# Mutating a minibinder against a Butyrivibrio leucine-rich repeat protein

The target is a leucine-rich repeat domain-containing protein from an unclassified Butyrivibrio.

Target sequence: MQCIDTDISSIDTGLFPKLRDLQIGGTKIDSIDLSNNPELEALDVSDTVIGNLDLSNNPKLMAVHCSNCDNLCSLDLKNNPHIQEISIDYSGISKLDVSGFSEINTVVCDMDDEILGCDERLILRRDK

Starting binder: DKEKKKLYRLYRRAIMNLIIFKYRNKDNPEAIKEYIKKFKKFLKKFKDYDDIPSELKERAIEAL

In silico complex, binder last:
């Protein structure tokens, strides 16, 4: 499902229990309920005012993009063991621990962000 | 600035779609190869767009 760069402020993801891809970047969505989306593999919430992401019911997630989410200050990935790509550049997140993510391939973050648990070669740091 | 942010999100979305496509088609290397050709043509649309960091463009190519 791709609702990118629209003026929408909400989406009922419970209507789509087989949803594998959700791309809502650049919308006015400020919260999203993903508890009914166990098949979700990719999530892009970039450029939204989302202040919280609960990913505890999304064990198949491989990619999470939170670029330019100024109001998002933490991201808990303890239930997301298959993560390969994470973007937190220009977000409120300043520290991310990816130790134990054997499939991690790319972390995109700010120059000053603290990234723990992966090879520095996998970290792409953006300078504003 | 708002238009440039939309182009950056489009680029990031294309990267995410590549990751998903490679995973879902891991048993079909010819389908992956064809998708990568289309993806490289898509990246050329952004070669002159300065708001996409060169490191992210290079990383996308290396992931191929």
């Amino acid at each position: 499902m791709q609702c990118i760069d629209t003026d929408i402020s909400s989406i009922d993801t419970g209507l789509f229990p087989k949803l594998r891809d959700l791309q809502i970047g650049g919308t006015k969505i400020d919260s999203i309920d993903l508890s009914n989306n166990p098949e979700l593999e990719a999530l892009d919430v970039s450029d939204t005012v989302i202040g919280n992401l609960d990913l505890s019911n999304n064990p198949k997630l491989m990619a999470v993009h939170c670029s330019n989410c100024d109001n998002l200050c933490s991201l808990d990935l303890k239930n997301n063991p298959h993560i390969q790509e994470i973007s937190i550049d220009y977000s409120g997140i300043s520290k991310l621990d990816v130790s134990g993510f054997s499939e991690i391939n790319t972390v995109v973050c700010d120059m000053d962000d603290e990234i723990l648990g992966c090879d520095e070669r996998l970290i792409l740091r953006r300078d504003k | 600035d708002k238009e440039k942010k939309k182009l950056y999100r489009l680029y990031r979305r294309a990267i995410m779609n590549l990751i998903i496509f490679k995973y879902r088609n891991k048993d079909n290397p010819e389908a992956i190869k064809e998708y990568i050709k289309k993806f490289k043509k898509f990246l050329k649309k952004f070669k002159d767009y300065d708001d996409i960091p060169s490191e992210l463009k290079e990383r996308a190519i290396e992931a191929l």

Every structure and binding outcome here is predicted by computation, and none is measured.

## Design 1: R24->K + R59->M

Predicted affinity falls, so the starting binder remains the working design. In helix 1, R24 forms salt bridges with target D21 and E41, while R59 in helix 3 hydrogen-bonds to target T106 and the N105 backbone. Methionine cannot donate those bonds, but with paired mutations and no reliable model of the complex, the cause stays open.

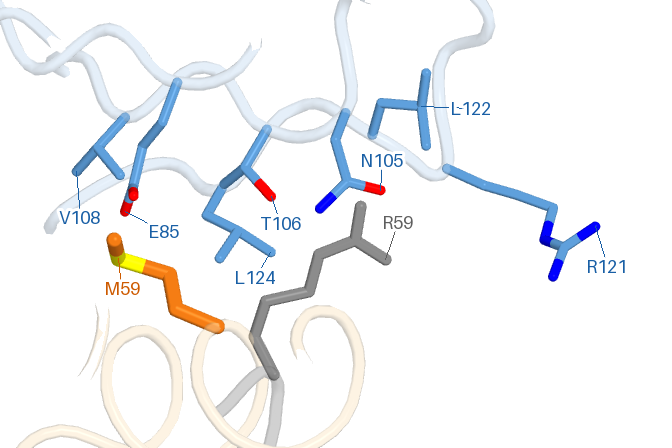
R59->M near target N105, T106 and L124, with the old side chain gray, the new one orange and target residues blue. Throughout, dashed lines are the polar contacts of just the one model drawn; the discussion ignores those that don't recur across predictions.

## Design 2: Y8->H

This design underperforms in silico and is dropped. Y8, in helix 1, hydrogen-bonds to target D89 and R126 and rests against the latter. Histidine may be too short to reach them, though its placement is uncertain.

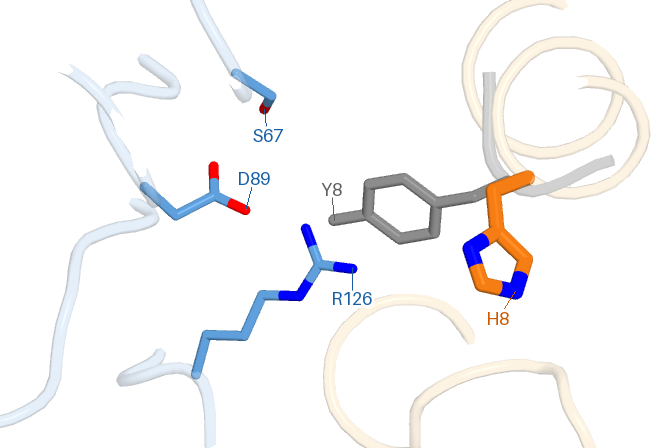
Y8->H with target S67, D89 and R126.

## Design 3: I15->D + M16->K

The pair is expected to hurt, and neither is kept. I15 only grazes target E85, whereas M16 nestles among target A42, L43, D44, A63 and H65. No dependable pose emerges, but an acid near E85 or a charge in that partly nonpolar patch could be costly.

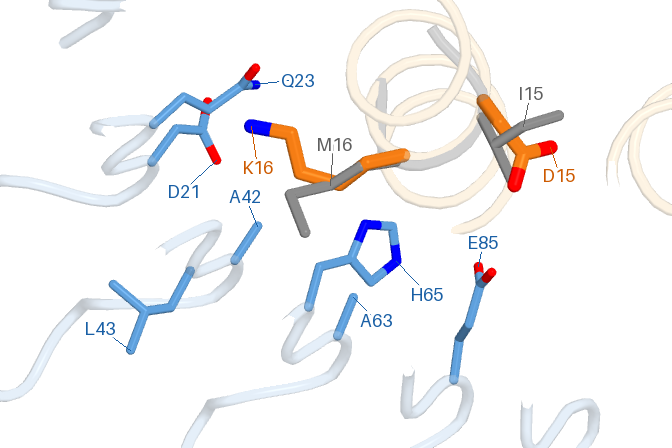
I15->D + M16->K laid onto the earlier pose, with target A42, A63, H65 and E85.

## Design 4: M16->I

Predicted binding is about the same, and methionine stays. Isoleucine retains only target A63 and H65, and hydrogen bonds from binder N17 to target Q23 and from binder R59 to the target N105 backbone disappear. The contacts do not explain why these losses cost so little.

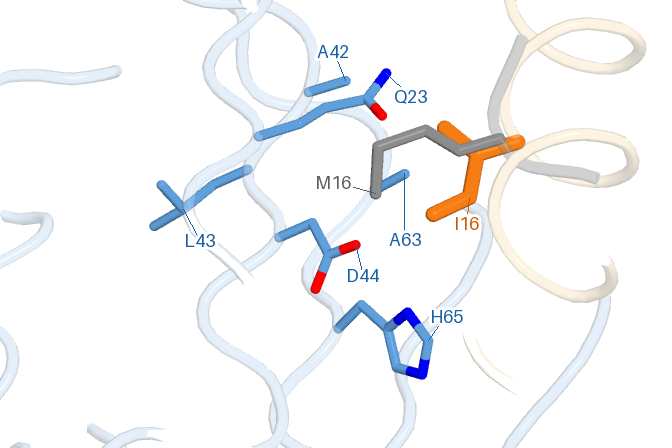
M16->I with target A42, L43, D44, A63 and H65.

## Design 5: L56->I

Predicted affinity holds level, so the working design keeps leucine. L56, in helix 3, lies against target L124. Isoleucine is similarly hydrophobic, but the variant cannot be docked with confidence, which makes the tie doubtful.

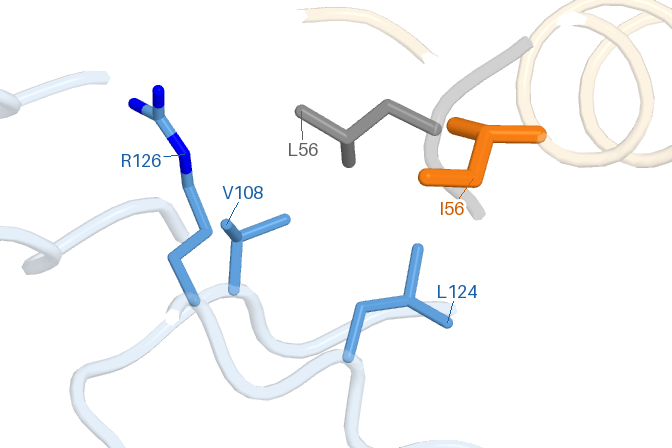
L56->I laid onto the earlier pose, with target V108, L124 and R126.

## Design 6: R24->P

This is expected to be a weaker binder and is set aside. Proline has no charge to pair with target D21 and E41, and it may distort helix 1. Without a trustworthy pose, either explanation is possible.

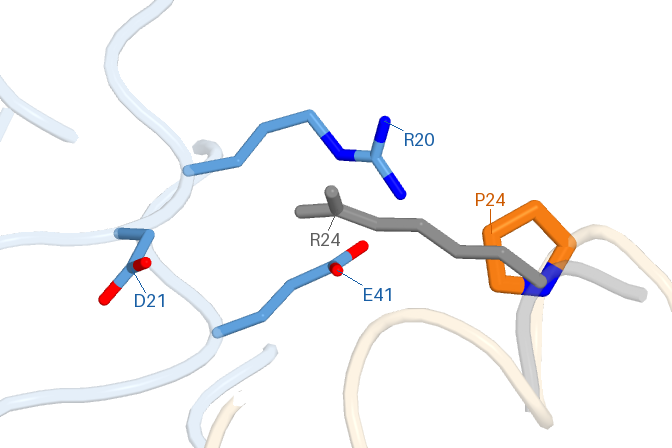
R24->P with target R20, D21 and E41.

## Design 7: R13->N + I15->Q

Predicted affinity rises, making this the working design. R13 leans on target I4 and Q23, while the shorter N13 keeps Q23 and hydrogen-bonds to target D44. Q15 has no lasting target contact, and binder I20 now reaches target E41. The new hydrogen bond is a plausible cause, although neither mutation is tested alone.

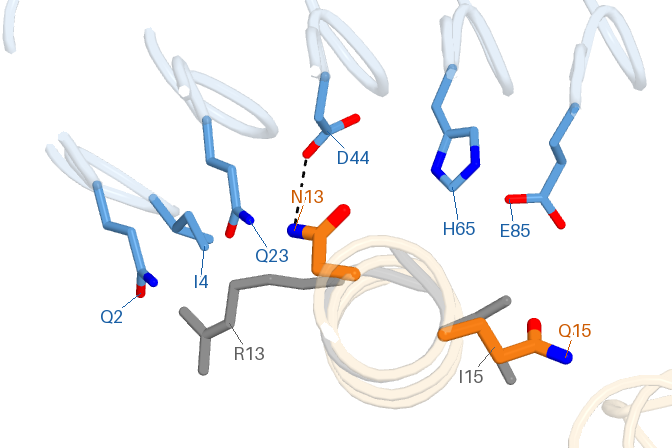
R13->N + I15->Q with target I4, Q23, D44 and E85.

## Design 8: K5->R

Predicted binding is stronger, and R5 joins the working design. Near the start of helix 1, lysine touches target N68, whereas arginine forms a salt bridge with target D47. The charge is unchanged, so arginine's reach and broad guanidinium group probably make the difference.

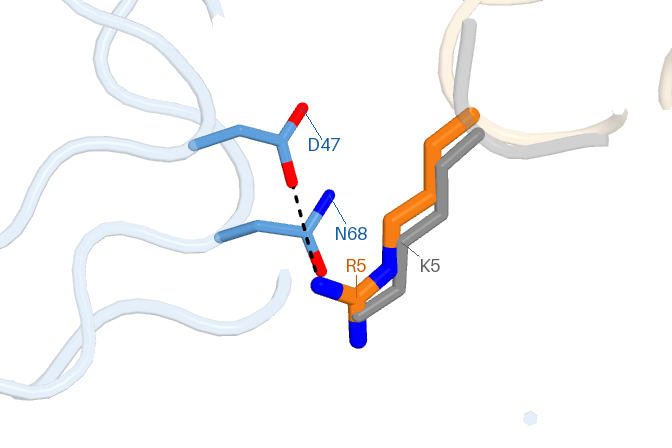
K5->R with target D47 and N68.

## Design 9: E55->D

This design performs about equally in silico and is not adopted. Both acids only brush target L124 from helix 3, so shortening the side chain appears to change little.

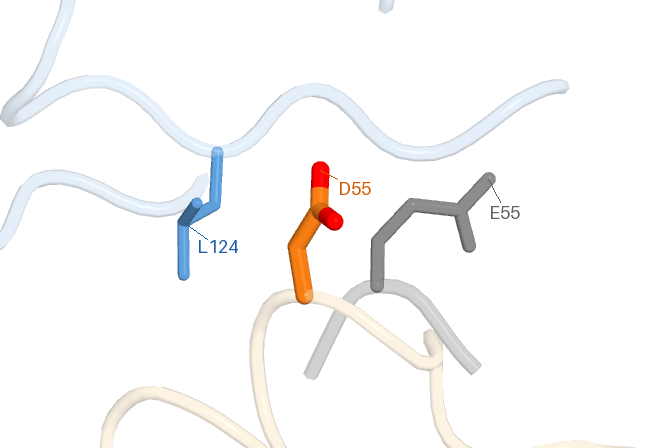
E55->D with target L124.

## Design 10: Y8->L + Y23->I

Predicted affinity falls sharply, and both tyrosines stay. Leucine cannot supply Y8's hydrogen bonding to target D89, and isoleucine replaces the ring that rests on target M62. The complex is too uncertain to apportion the loss, though design 2 already suggests that position 8 is sensitive.

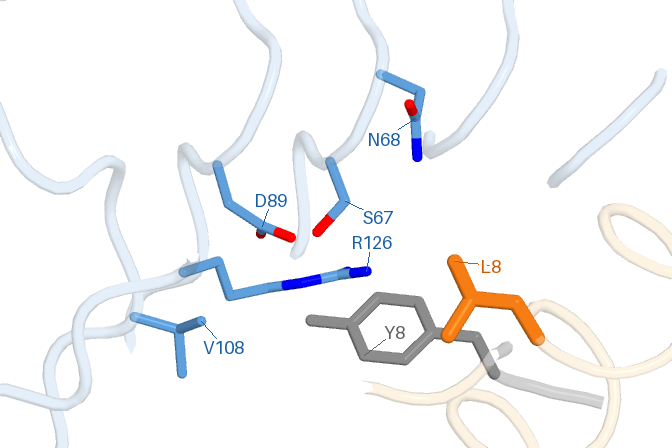
Y8->L with target N68, D89 and R126.

## Design 11: R9->Y + R12->Y

This pair underperforms badly in silico and is discarded. From helix 1, R9 forms salt bridges with target D5 and D47. R12 pairs with target E85, hydrogen-bonds to S87 and lies against H65. Tyrosines remove the positive charge facing these acids, a likely cause, though no reliable pose confirms it.

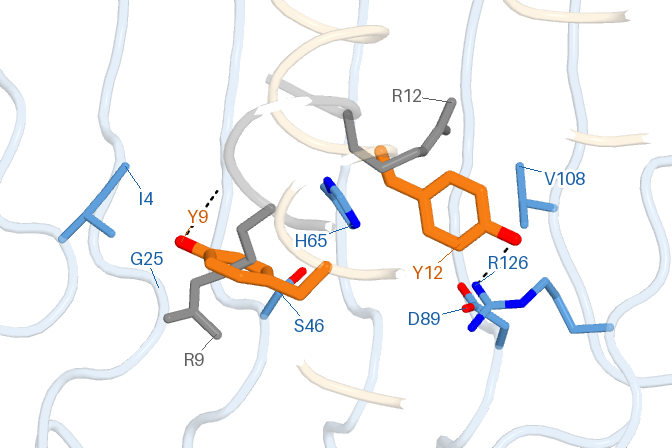
R9->Y + R12->Y with target G25, S46, H65 and D89.

## Design 12: Y23->F

Predicted binding is essentially unchanged, and tyrosine is retained. Either ring, late in helix 1, sits against target M62, suggesting that the hydroxyl adds little.

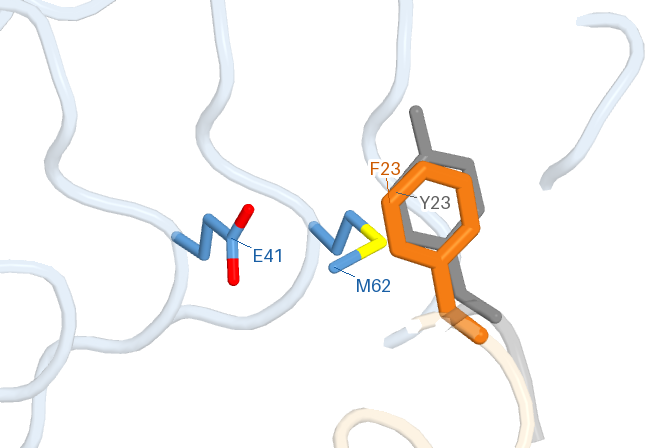
Y23->F with target E41 and M62.

## Design 13: I19->V + I20->A

Trimming both is expected to hurt, so neither mutation carries forward. I19 contacts target Q84 and E85, and I20 covers target E41, A42 and M62. Valine only skims its old partners, and alanine just reaches target D21 and M62. Looser packing along helix 1 probably accounts for the decline.

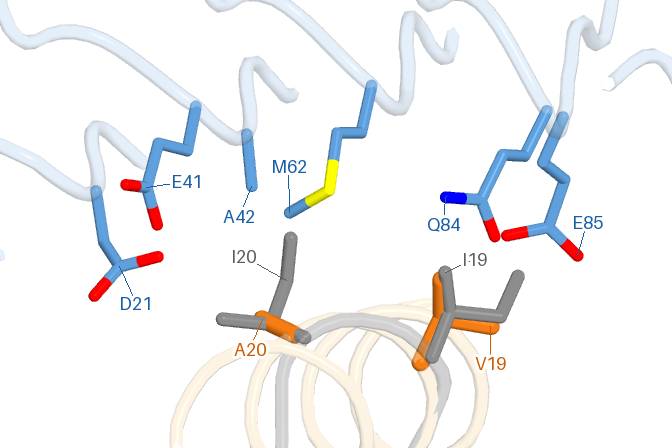
I19->V + I20->A with target E41, A42, M62, Q84 and E85.

## Design 14: R59->D

Predicted binding is weaker, leaving the working design as it is. Aspartate still touches target L124 but loses the hydrogen bond to the target N105 backbone, and binder N13 loosens against target D44. Position 59 seems to need a long hydrogen-bond donor.

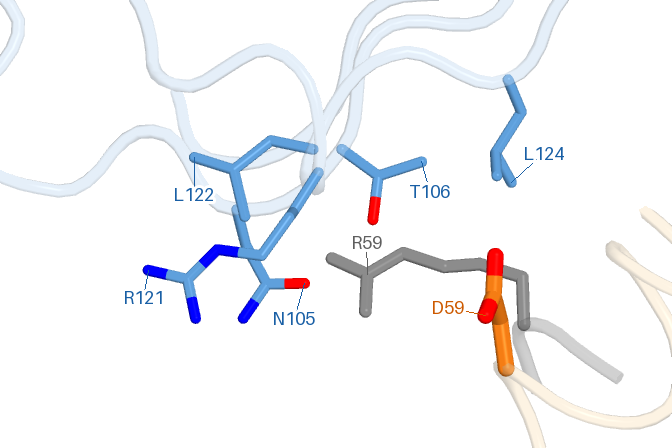
R59->D with target N105, T106 and L124.

## Design 15: I20->V + E55->D

This combination outperforms in silico and becomes the working design. V20 keeps target E41 and M62 while giving up A42, and D55 only grazes target L124 and R125. Since E55->D alone is neutral in design 9, the gain probably comes from valine or from the pairing. Valine may fit more comfortably, but the contacts show no clear reason.

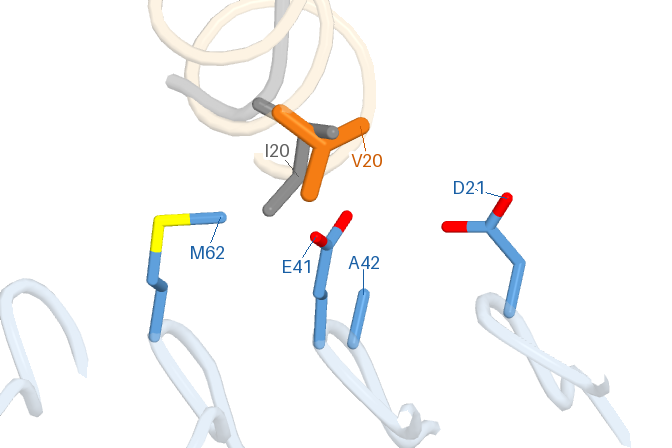
I20->V with target E41, A42 and M62.

## Design 16: N13->R + V20->I

Predicted affinity drops steeply, and both reversions are rejected. R13 returns to target I4 and Q23, forfeiting N13's hydrogen bonds to target D44 and H65. I20 trades target E41 and M62 for A42, and binder R5 loses its close fit with target D47 and N68. The larger side chains may shift helix 1, though their effects cannot be separated.

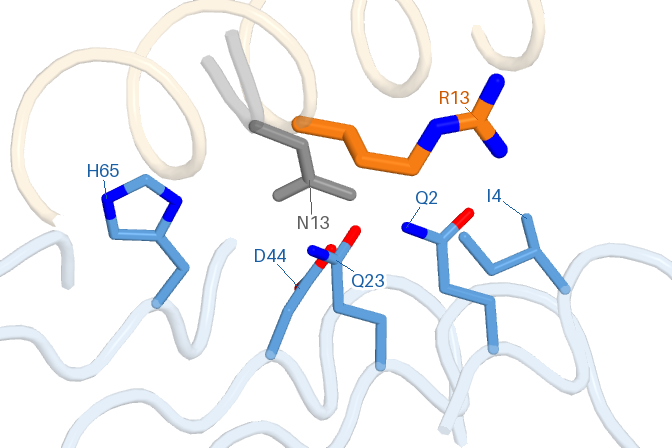
N13->R with target I4, Q23, D44 and H65.

## Design 17: R59->K

Lysine is expected to help, and it enters the working design. It preserves the hydrogen bond to the target N105 backbone and the contact with L124. It gives up arginine's bond to target T106, but gains another to N105 and lies against both residues. The slimmer donor seems to fit this spot better.

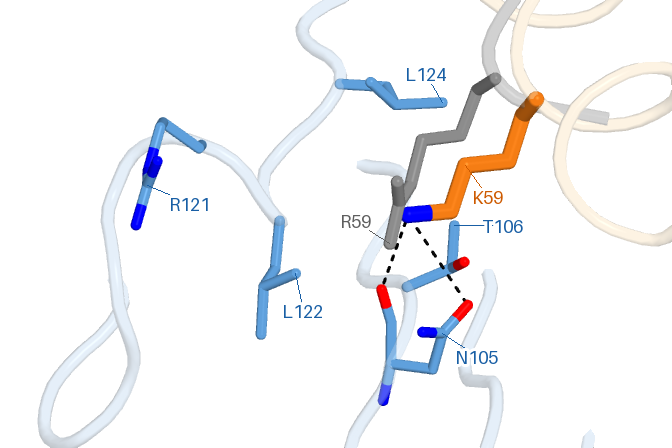
R59->K with target N105, T106 and L124.

## Design 18: Y23->A

This design is expected to be a weaker binder, so Y23 stays. Alanine still touches target M62 but offers much less surface, and binder N13 loses its hydrogen bond to target H65. Given the tie with phenylalanine, the ring's bulk probably matters.

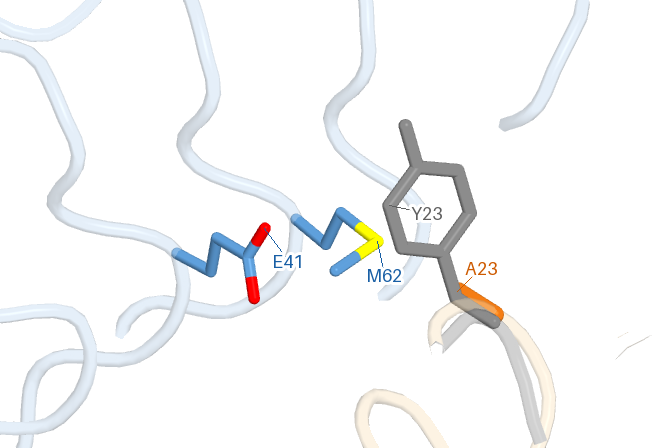
Y23->A with target E41 and M62.

## Design 19: V20->N

Predicted binding is far weaker, and valine remains. Asparagine is similar in size but puts a polar amide where valine meets target E41 and M62. Lost hydrophobic contact is a reasonable guess, as the variant has no credible bound model.

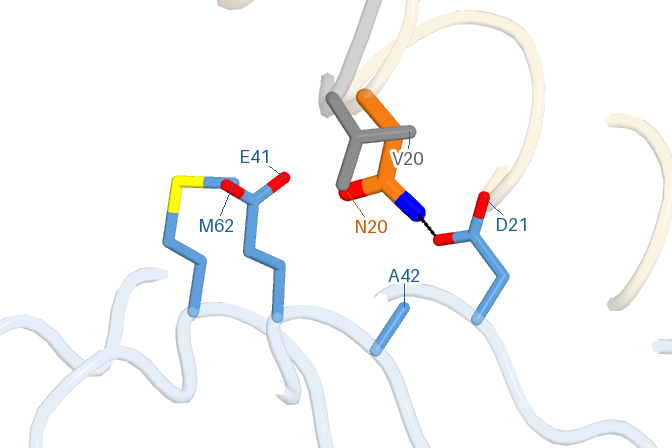
V20->N with target D21, E41, A42 and M62.

## What the predictions favor

The best binder is design 17, which carries K5->R + R13->N + I15->Q + I20->V + E55->D + R59->K. It far outperforms the starting binder in silico, and its interface is modelled with confidence.

Final sequence: DKEKRKLYRLYRNAQMNLIVFKYRNKDNPEAIKEYIKKFKKFLKKFKDYDDIPSDLKEKAIEAL

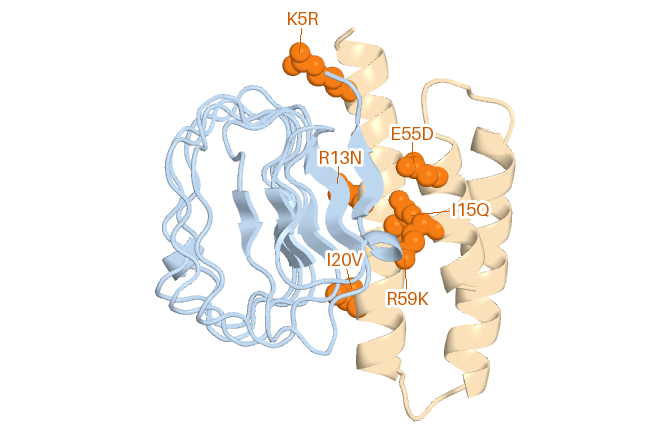
The whole final complex, with the target pale blue, the binder pale orange and side chains that differ from the start as orange spheres.

Helix 1 carries most of the interface, and the predictions favor positive side chains facing the target's acids. Binder R5 and R9 pair with target D47, R9 also with D5, R12 with E85, and R24 with D21 and E41, despite the nearby target R20. They also favor tyrosine at binder position 8 to hydrogen-bond with target D89. Compact, polar N13 appears to suit target D44 and H65, with binder N17 bonding to target Q23.

Nonpolar contacts need the right size. Binder position 16 takes methionine or isoleucine against target A63 and H65, and binder I19 rests on target E85. Beside target M62, the models prefer valine at binder position 20 and an aromatic ring at 23. In helix 3, they favor lysine at 59 for target N105, while binder L56 meets target L124. Binder D55 pairs with target R126 in the final model, although that mutation is neutral by itself.

The predictions argue against histidine at binder position 8, asparagine at 20, alanine at 23, proline at 24 and aspartate at 59. Paired mutations also caution against replacing both R9 and R12, adding charges at 15 and 16, or trimming 19 and 20 together.